Designing a minibinder for a phage gp6-like head-tail connector protein

This site on the phage gp6-like head-tail connector protein, from Bacillales, poses a mixed chemical problem. It consists largely of loops, where hydrophobic side chains, exposed backbone, several basic residues and a few acidic ones lie close together. A binder has to cover the greasy parts while accommodating the polar groups beside them.

Target sequence: MNLDELKARLRISDTTQDEFLKVALDDAIDFVQRTCNRDFLIDGELKLPPAAKSIAALYVSYEMVANPGIKSESIAGMSQTFESGEERDSALLAQLTSAGLRRIRFKSFGG

Starting binder, 92 residues: SNENYSPEVREQLARLERAKALVLKNADKLPKELVENMLWEIDYDIDGLKKKGGEESPFLDQLEQVKKKAEKDPKLVEFVEKLMKIIKGEDQ

Predicted starting complex, target first:
């Protein structure tokens, strides 16, 4: 998922937040990878399934709400707040689990 | 086309390729997002086998969840069960 796709999912049409969105997107992808214990790489390329793209966009939307210097009108219709980062992370983790994206068993096959 | 894999890995790859073919054959009869996710999971497992040589597939766990959520749709349950049998090697 790239910046343009993220902006389309969040209904953001201007470029005033692009530097923030790039960083937030990188953080969202890292969260998804760590929480799922999966790199989401196919042939060395990052390829998120649709459910993971939606949850990554949701992560970014929460980062936008948590940063008061960001225009909240750019994310109108996406209003869920959390009292802590831990509560946010738990909610996103539950959605990743419900989508079947998390690797629950830790097995390694020796190369 | 890569023939350096162990017999066990080659069999697992062949199972995943048959599973992918079944999903593609039935793509018009399944919800679009489900097809996209199944194809993604199969491709990810194929790539992982090529890199790591026989890692267990998280896709089977996901298919079990799909079957439970679809219990009111007997045709979907039958399809998912057939797909799981292919991946387990229980359906030649």
């Amino acid at each position: 998922m790239n910046l343009d796709e993220l902006k389309a999912r969040l209904r953001i049409s201007d470029t005033t937040q692009d530097e923030f969105l790039k960083v937030a997107l990188d953080d969202a992808i890292d969260f998804v990878q760590r929480t799922c214990n999966r790199d989401f790489l196919i042939d060395g390329e990052l390829k998120l399934p649709p459910a993971a793209k939606s949850i990554a966009a949701l992560y970014v939307s929460y980062e936008m709400v948590a940063n008061p210097g960001i225009k909240s009108e750019s994310i109108a219709g996406m209003s869920q707040t959390f009292e802590s980062g831990e509560e946010r992370d738990s909610a996103l983790l539950a959605q990743l689990t419900s989508a079947g994206l998390r690797r629950i068993r830790f097995k390694s096959f020796g190369g | 086309s890569n023939e350096n894999y162990s017999p066990e890995v080659r069999e697992q790859l062949a199972r995943l390729e048959r599973a992918k073919a079944l999903v593609l054959k039935n793509a018009d009869k399944l919800p679009k997002e489900l097809v996209e996710n199944m194809l993604w999971e199969i491709d990810y497992d194929i790539d992982g086998l090529k890199k790591k040589g026989g890692e267990e597939s998280p896709f089977l766990d996901q298919l079990e969840q799909v079957k439970k959520k679809a219990e009111k749709d007997p045709k979907l349950v039958e399809f998912v069960e057939k797909l799981m049998k292919i991946i387990k090697g229980e359906d030649q």

Every structure and binding outcome here comes from computation, and nothing has been measured. Each round edits the parent sequence, meaning the best design so far, and is compared with it. Edits always belong to the binder, and the residues they contact belong to the target.

1. What do W40K, Y44L and D47E do together? In helix 2, W40 and Y44 cover the target's R38, F40 and I42, and hydrogen-bond to its K47 backbone and D39, respectively. D47 lies against target I42 and D43. Prediction: The variant is far less likely to bind, and the model cannot place it reliably. Losing two aromatic rings at once may be responsible, but the edits cannot be separated.

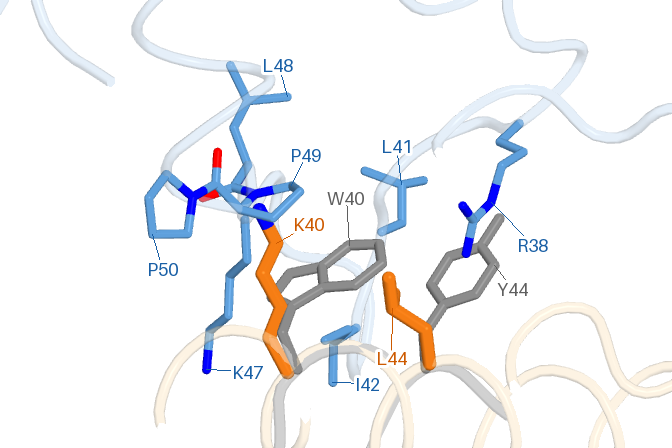
Y44L and W40K, overlaid on the parent pose near target R38, I42 and K47, with old side chains gray, new ones orange and target residues blue. Each close-up shows one of several predicted models, with close polar atoms joined by dashes; the description keeps to bonds found in a majority of the models.

2. How does the binder respond to E36M and E56S? E36 in helix 2 rests on target P50, while E56, in a loop, forms salt bridges with R105 and K107. Prediction: The pair is expected to hurt. M36 still meets P50, but S56 has no lasting contact, so the lost charge pairing is a plausible cause.

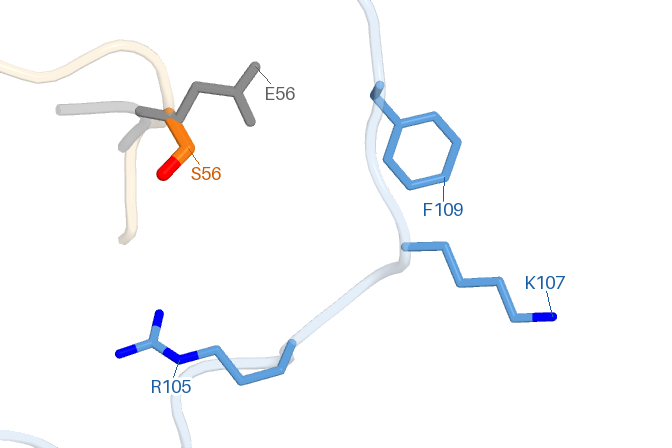
E56S with target R105, K107 and F109.

3. What follows from E41I and K52N, both in helix 2? E41 forms a salt bridge with target R38, and K52 makes no consistent contact. Prediction: By the model, binding becomes far more likely, and both edits are carried forward. The binder shifts, with I41 meeting target L101, E56 taking up R38 and N37 hydrogen-bonding to the A51 backbone. N52 stays out of contact. A hydrophobic side chain probably suits position 41, although its effect is not isolated.

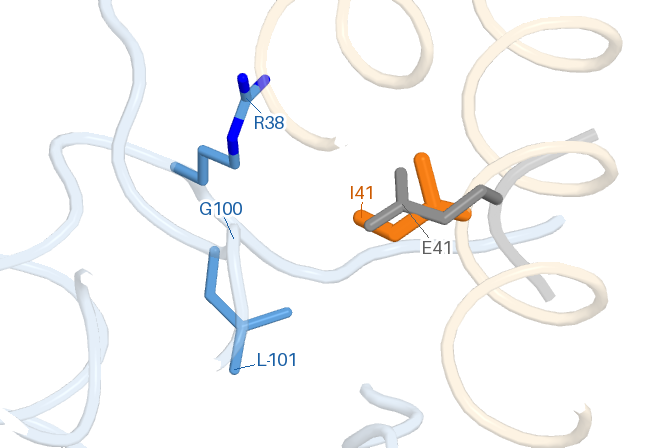
E41I with target R38, G100 and L101.

4. Does Q62M matter? Q62 in helix 3 sits against target G100. Prediction: It is expected to help, and joins the parent sequence. M62 covers the same glycine, while binder I41 loses touch with L101. Methionine may suit this spot better than a polar amide, but the contacts do not clearly explain the gain.

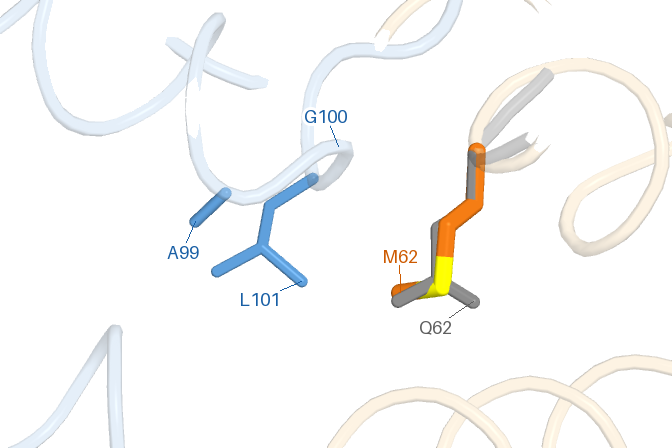
Q62M with target A99, G100 and L101.

5. What about D47V, S57Y and E64Q? D47 packs against target I42 and hydrogen-bonds to the backbone of D43, despite their like charges. S57 in the loop grazes R105, with which E64 in helix 3 forms a salt bridge. Prediction: The combination should hurt badly. V47 keeps only the I42 contact, Y57 spreads over R105, F106 and K107, and Q64 loses the salt bridge. The added packing apparently cannot replace the polar interactions.

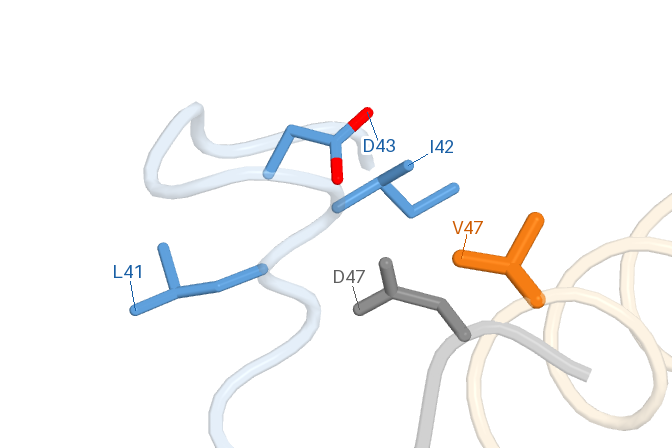
D47V with target L41, I42 and D43.

6. How do Y44M, M62E and Q65S fare? Y44 lies across the target's R38 to I42 loop, and M62 covers G100. Q65 in helix 3 hydrogen-bonds to the backbone of G100 and R102. Prediction: Binding is much less likely, with no dependable model of the complex. Methionine lacks tyrosine's ring and hydroxyl, and serine lacks glutamine's reach, so several losses may combine.

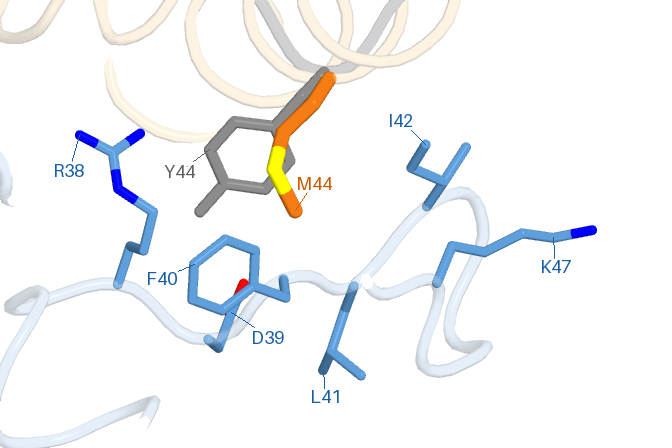
Y44M with the target loop from R38 to I42.

7. What comes of N37S, E56K and P58E? N37 hydrogen-bonds to the target's A51 backbone, E56 pairs with R38 and R103, and P58 in helix 3 leans on R38. Prediction: A large setback is expected. In a shifted pose, S37 bonds to the A99 backbone, K56 disengages and E58 takes over both arginines. Binder Y44 loses its hold on D39, F40 and L41, which suggests that moving the acid may come at the expense of packing elsewhere.

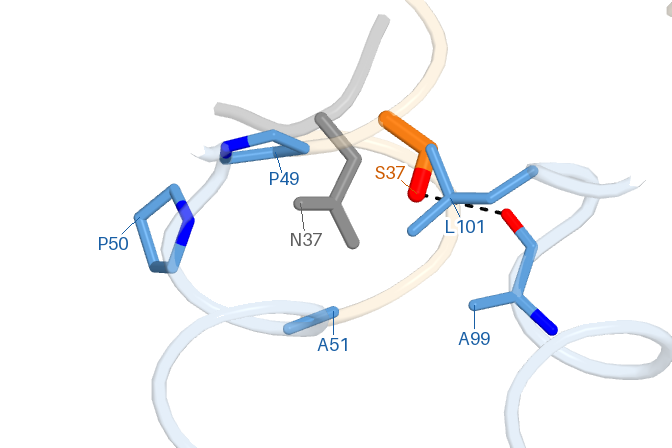
N37S with target A51, A99 and L101.

8. What is the effect of P58N with E64T? P58 touches target R38, and E64 pairs with R105. Prediction: The model makes this variant much less likely to bind. N58 gains a hydrogen bond to R38, but T64 leaves the interface and binder E56 loses its R38 salt bridge. One neutral hydrogen bond is probably a poor exchange for two charge pairs.

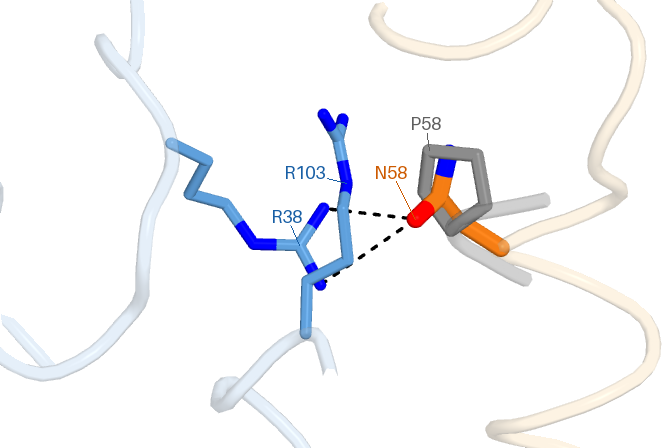
P58N with target R38 and R103.

9. What does Q65E do alone? Q65 contacts target T97, G100, R102 and I104, hydrogen-bonding to the backbone of G100 and R102. Prediction: It is expected to hurt greatly. E65 retains only packing against G100, and nearby binder D61 loses its backbone bonds to I104 and R105. Glutamine's amide can donate hydrogen bonds to backbone carbonyls and a carboxylate cannot, which likely matters more here than the target's positive charge.

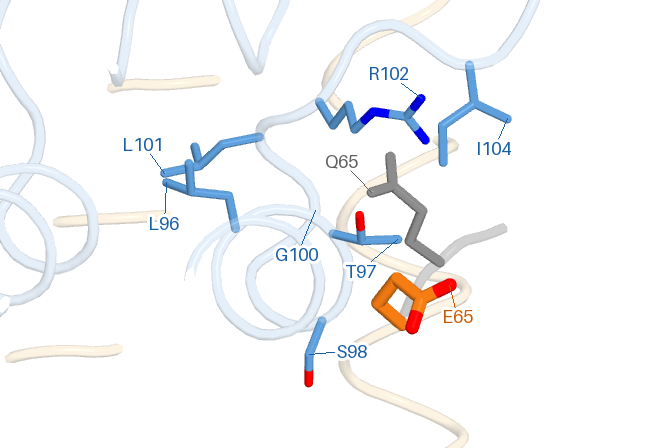
Q65E with target T97, G100, R102 and I104.

10. Where do W40K, P58V and Q65A lead? W40 lies against target F40, I42 and K47 through P49. P58 meets R38, and Q65 holds the backbone of G100 and R102. Prediction: The modelled chance of binding falls steeply, and no convincing pose emerges. Alanine cannot make Q65's hydrogen bonds, which could account for much of this, though the other edits may contribute.

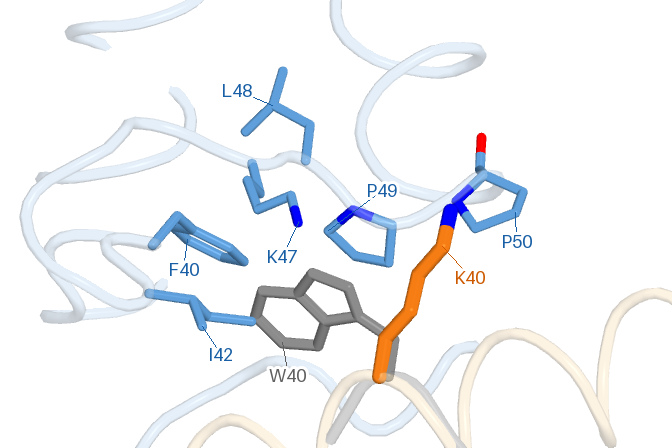
W40K, overlaid on the parent pose near target F40, I42, K47 and P49.

11. Does E36D make a difference? E36 rests on target P50. Prediction: The design is about as likely to bind as before, and the parent sequence stays. The shorter D36 only brushes P50, suggesting that this contact contributes little.

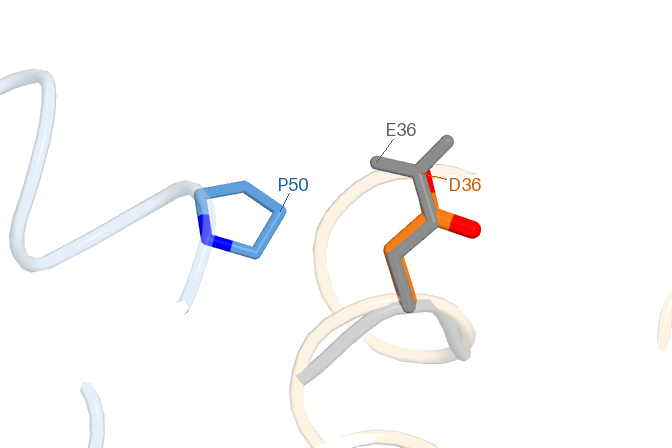
E36D with target P50.

12. What happens with E33L and M62L? E33 in helix 2 skims target P50 and A51, while M62 covers G100. Prediction: Together they are expected to do considerable harm. Both leucines make only glancing contact, and binder N37, D61 and Q65 each lose a hydrogen bond to target backbone. Branched leucine may fit less well than flexible methionine, but E33L could share the blame.

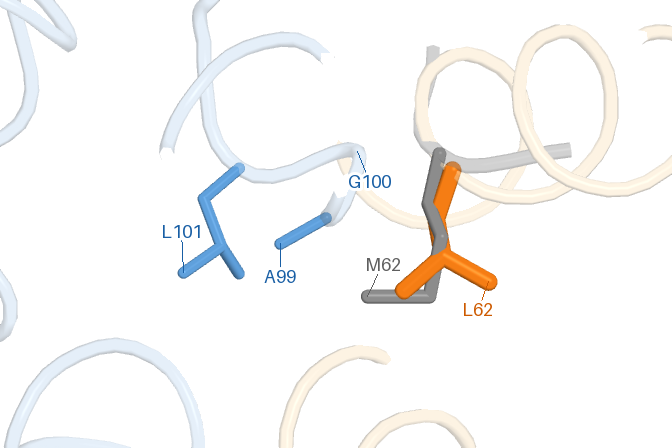
M62L with target A99, G100 and L101.

13. How do P58R and E64D affect the complex? P58 sits against target R38, and E64 pairs with R105. Prediction: Binding looks far less likely, and the model finds no trustworthy arrangement. R58 would bring positive charge close to target arginines, while the shorter D64 may struggle to reach its partner.

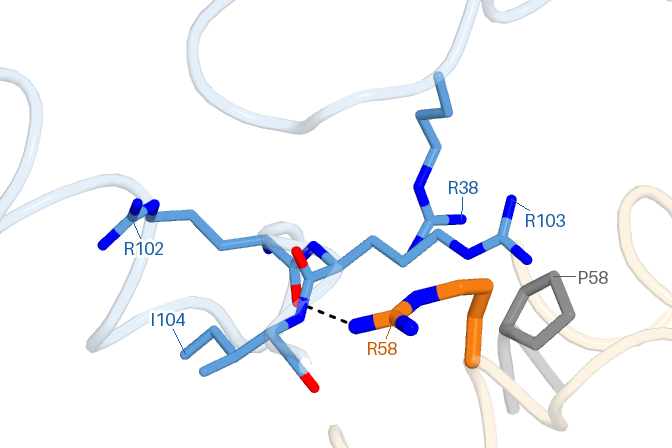
P58R with target R38, R102 and R103.

14. What results from N37D, W40S and D61E? N37 bonds to the target's A51 backbone, and W40 packs broadly from F40 to P49. D61 in helix 3 pairs with R38 and R105 and bonds to the backbone of I104 and R105. Prediction: The set is expected to help, and all three edits enter the parent sequence. D37 keeps the A51 bond and adds packing, S40 touches only P49, and E61 retains R38 and I104. Binder I41 now reaches target F40, P49 and L101, perhaps because the small serine leaves room. Tryptophan is thus dispensable in this setting, though no single edit can be credited.

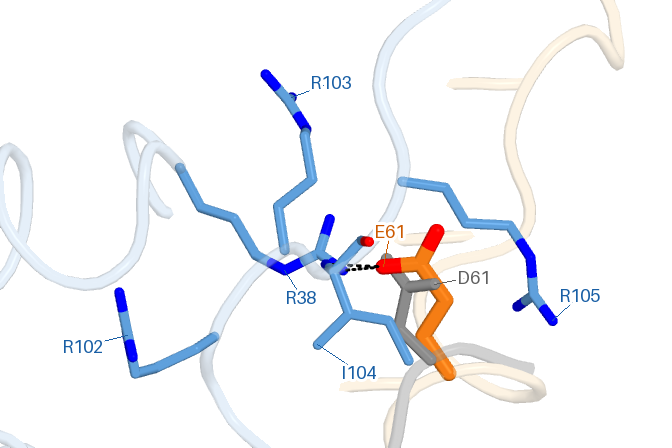
D61E with target R38, I104 and R105.

15. What do E36F, D43E and E56D bring? E36 touches target P50, binder D43 grazes target I42, and E56 pairs with R38 and R103. Prediction: The variant is much less likely to bind, and its placement is uncertain. A shorter acid at 56 may fail to span both arginines, or the bulky F36 may disturb the fit.

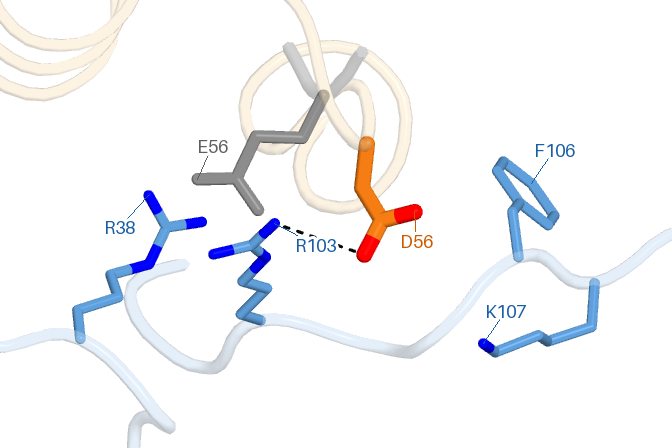
E56D with target R38 and R103.

16. What about E61K with V66I? E61 pairs with target R38 and bonds to the I104 backbone, while V66 in helix 3 lightly touches S98 through G100. Prediction: The model expects a heavy cost. Neither new residue holds a contact, and binder E56 and Q65 lose bonds to R103 and G100, respectively. Reversing a charge beside the arginines is the likelier cause.

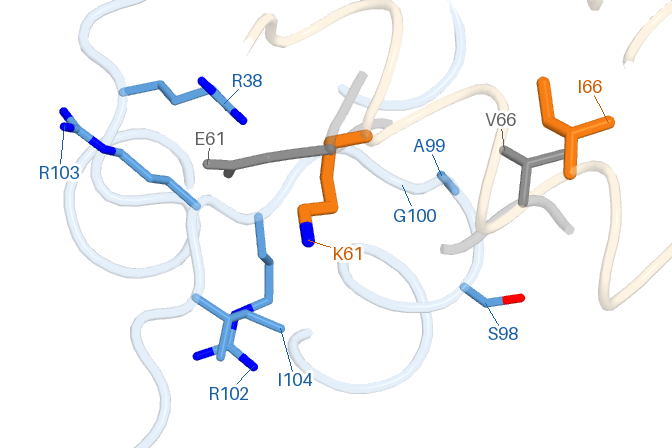
E61K and V66I with target R38, G100 and I104.

17. How does D37E compare? D37 packs against target A51 and hydrogen-bonds to its backbone. Prediction: This edit alone makes binding far less likely in the model. E37 keeps the bond and also touches P50, but binder E36, I41 and M62 lose contact with target P50, F40 and G100, respectively. The extra methylene may push the surrounding interface out of register.

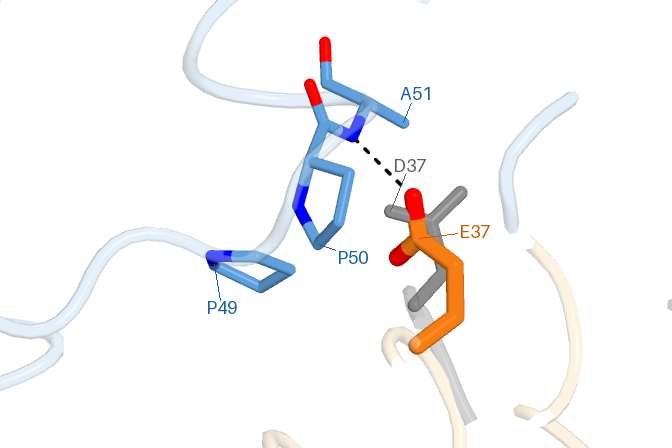
D37E with target P49, P50 and A51.

The best design comes from round 14 and carries N37D, W40S, E41I, K52N, D61E and Q62M. Its interface is modelled with confidence, and it is predicted to be far more likely to bind than the starting design.

Final sequence: SNENYSPEVREQLARLERAKALVLKNADKLPKELVEDMLSIIDYDIDGLKKNGGEESPFLEMLEQVKKKAEKDPKLVEFVEKLMKIIKGEDQ

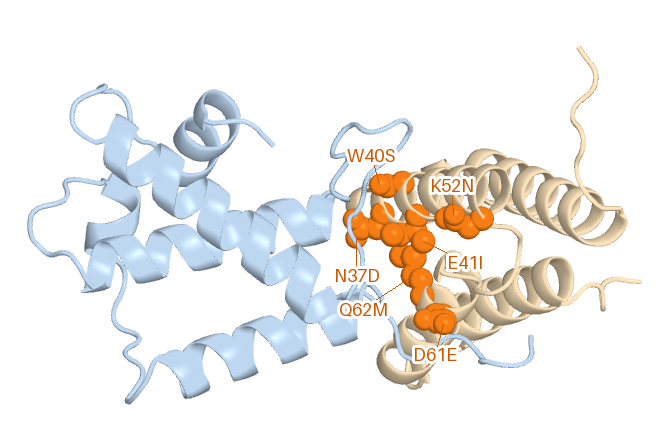
The final complex, with the target pale blue, the binder pale orange and side chains that differ from the start as orange spheres.

On helix 2, the predictions favor a short polar residue at 37 for the target's A51 backbone, and hydrophobic I41 against F40, P49 and L101, with room for a small neighbor at 40. Y44 covers the R38 to I42 loop and hydrogen-bonds to D39, with D47 beside it. On the following loop and helix 3, they favor acids at 56, 61 and 64 facing target R38, R103 and R105, proline at 58, methionine at 62 over G100, and glutamine at 65 for the exposed backbone.

The clearest things to avoid, each shown by a single edit, are a longer acid at 37 and a carboxylate at 65. Combined edits also argue, less directly, against replacing Y44, removing the acids that face the arginines, or placing positive charge among them.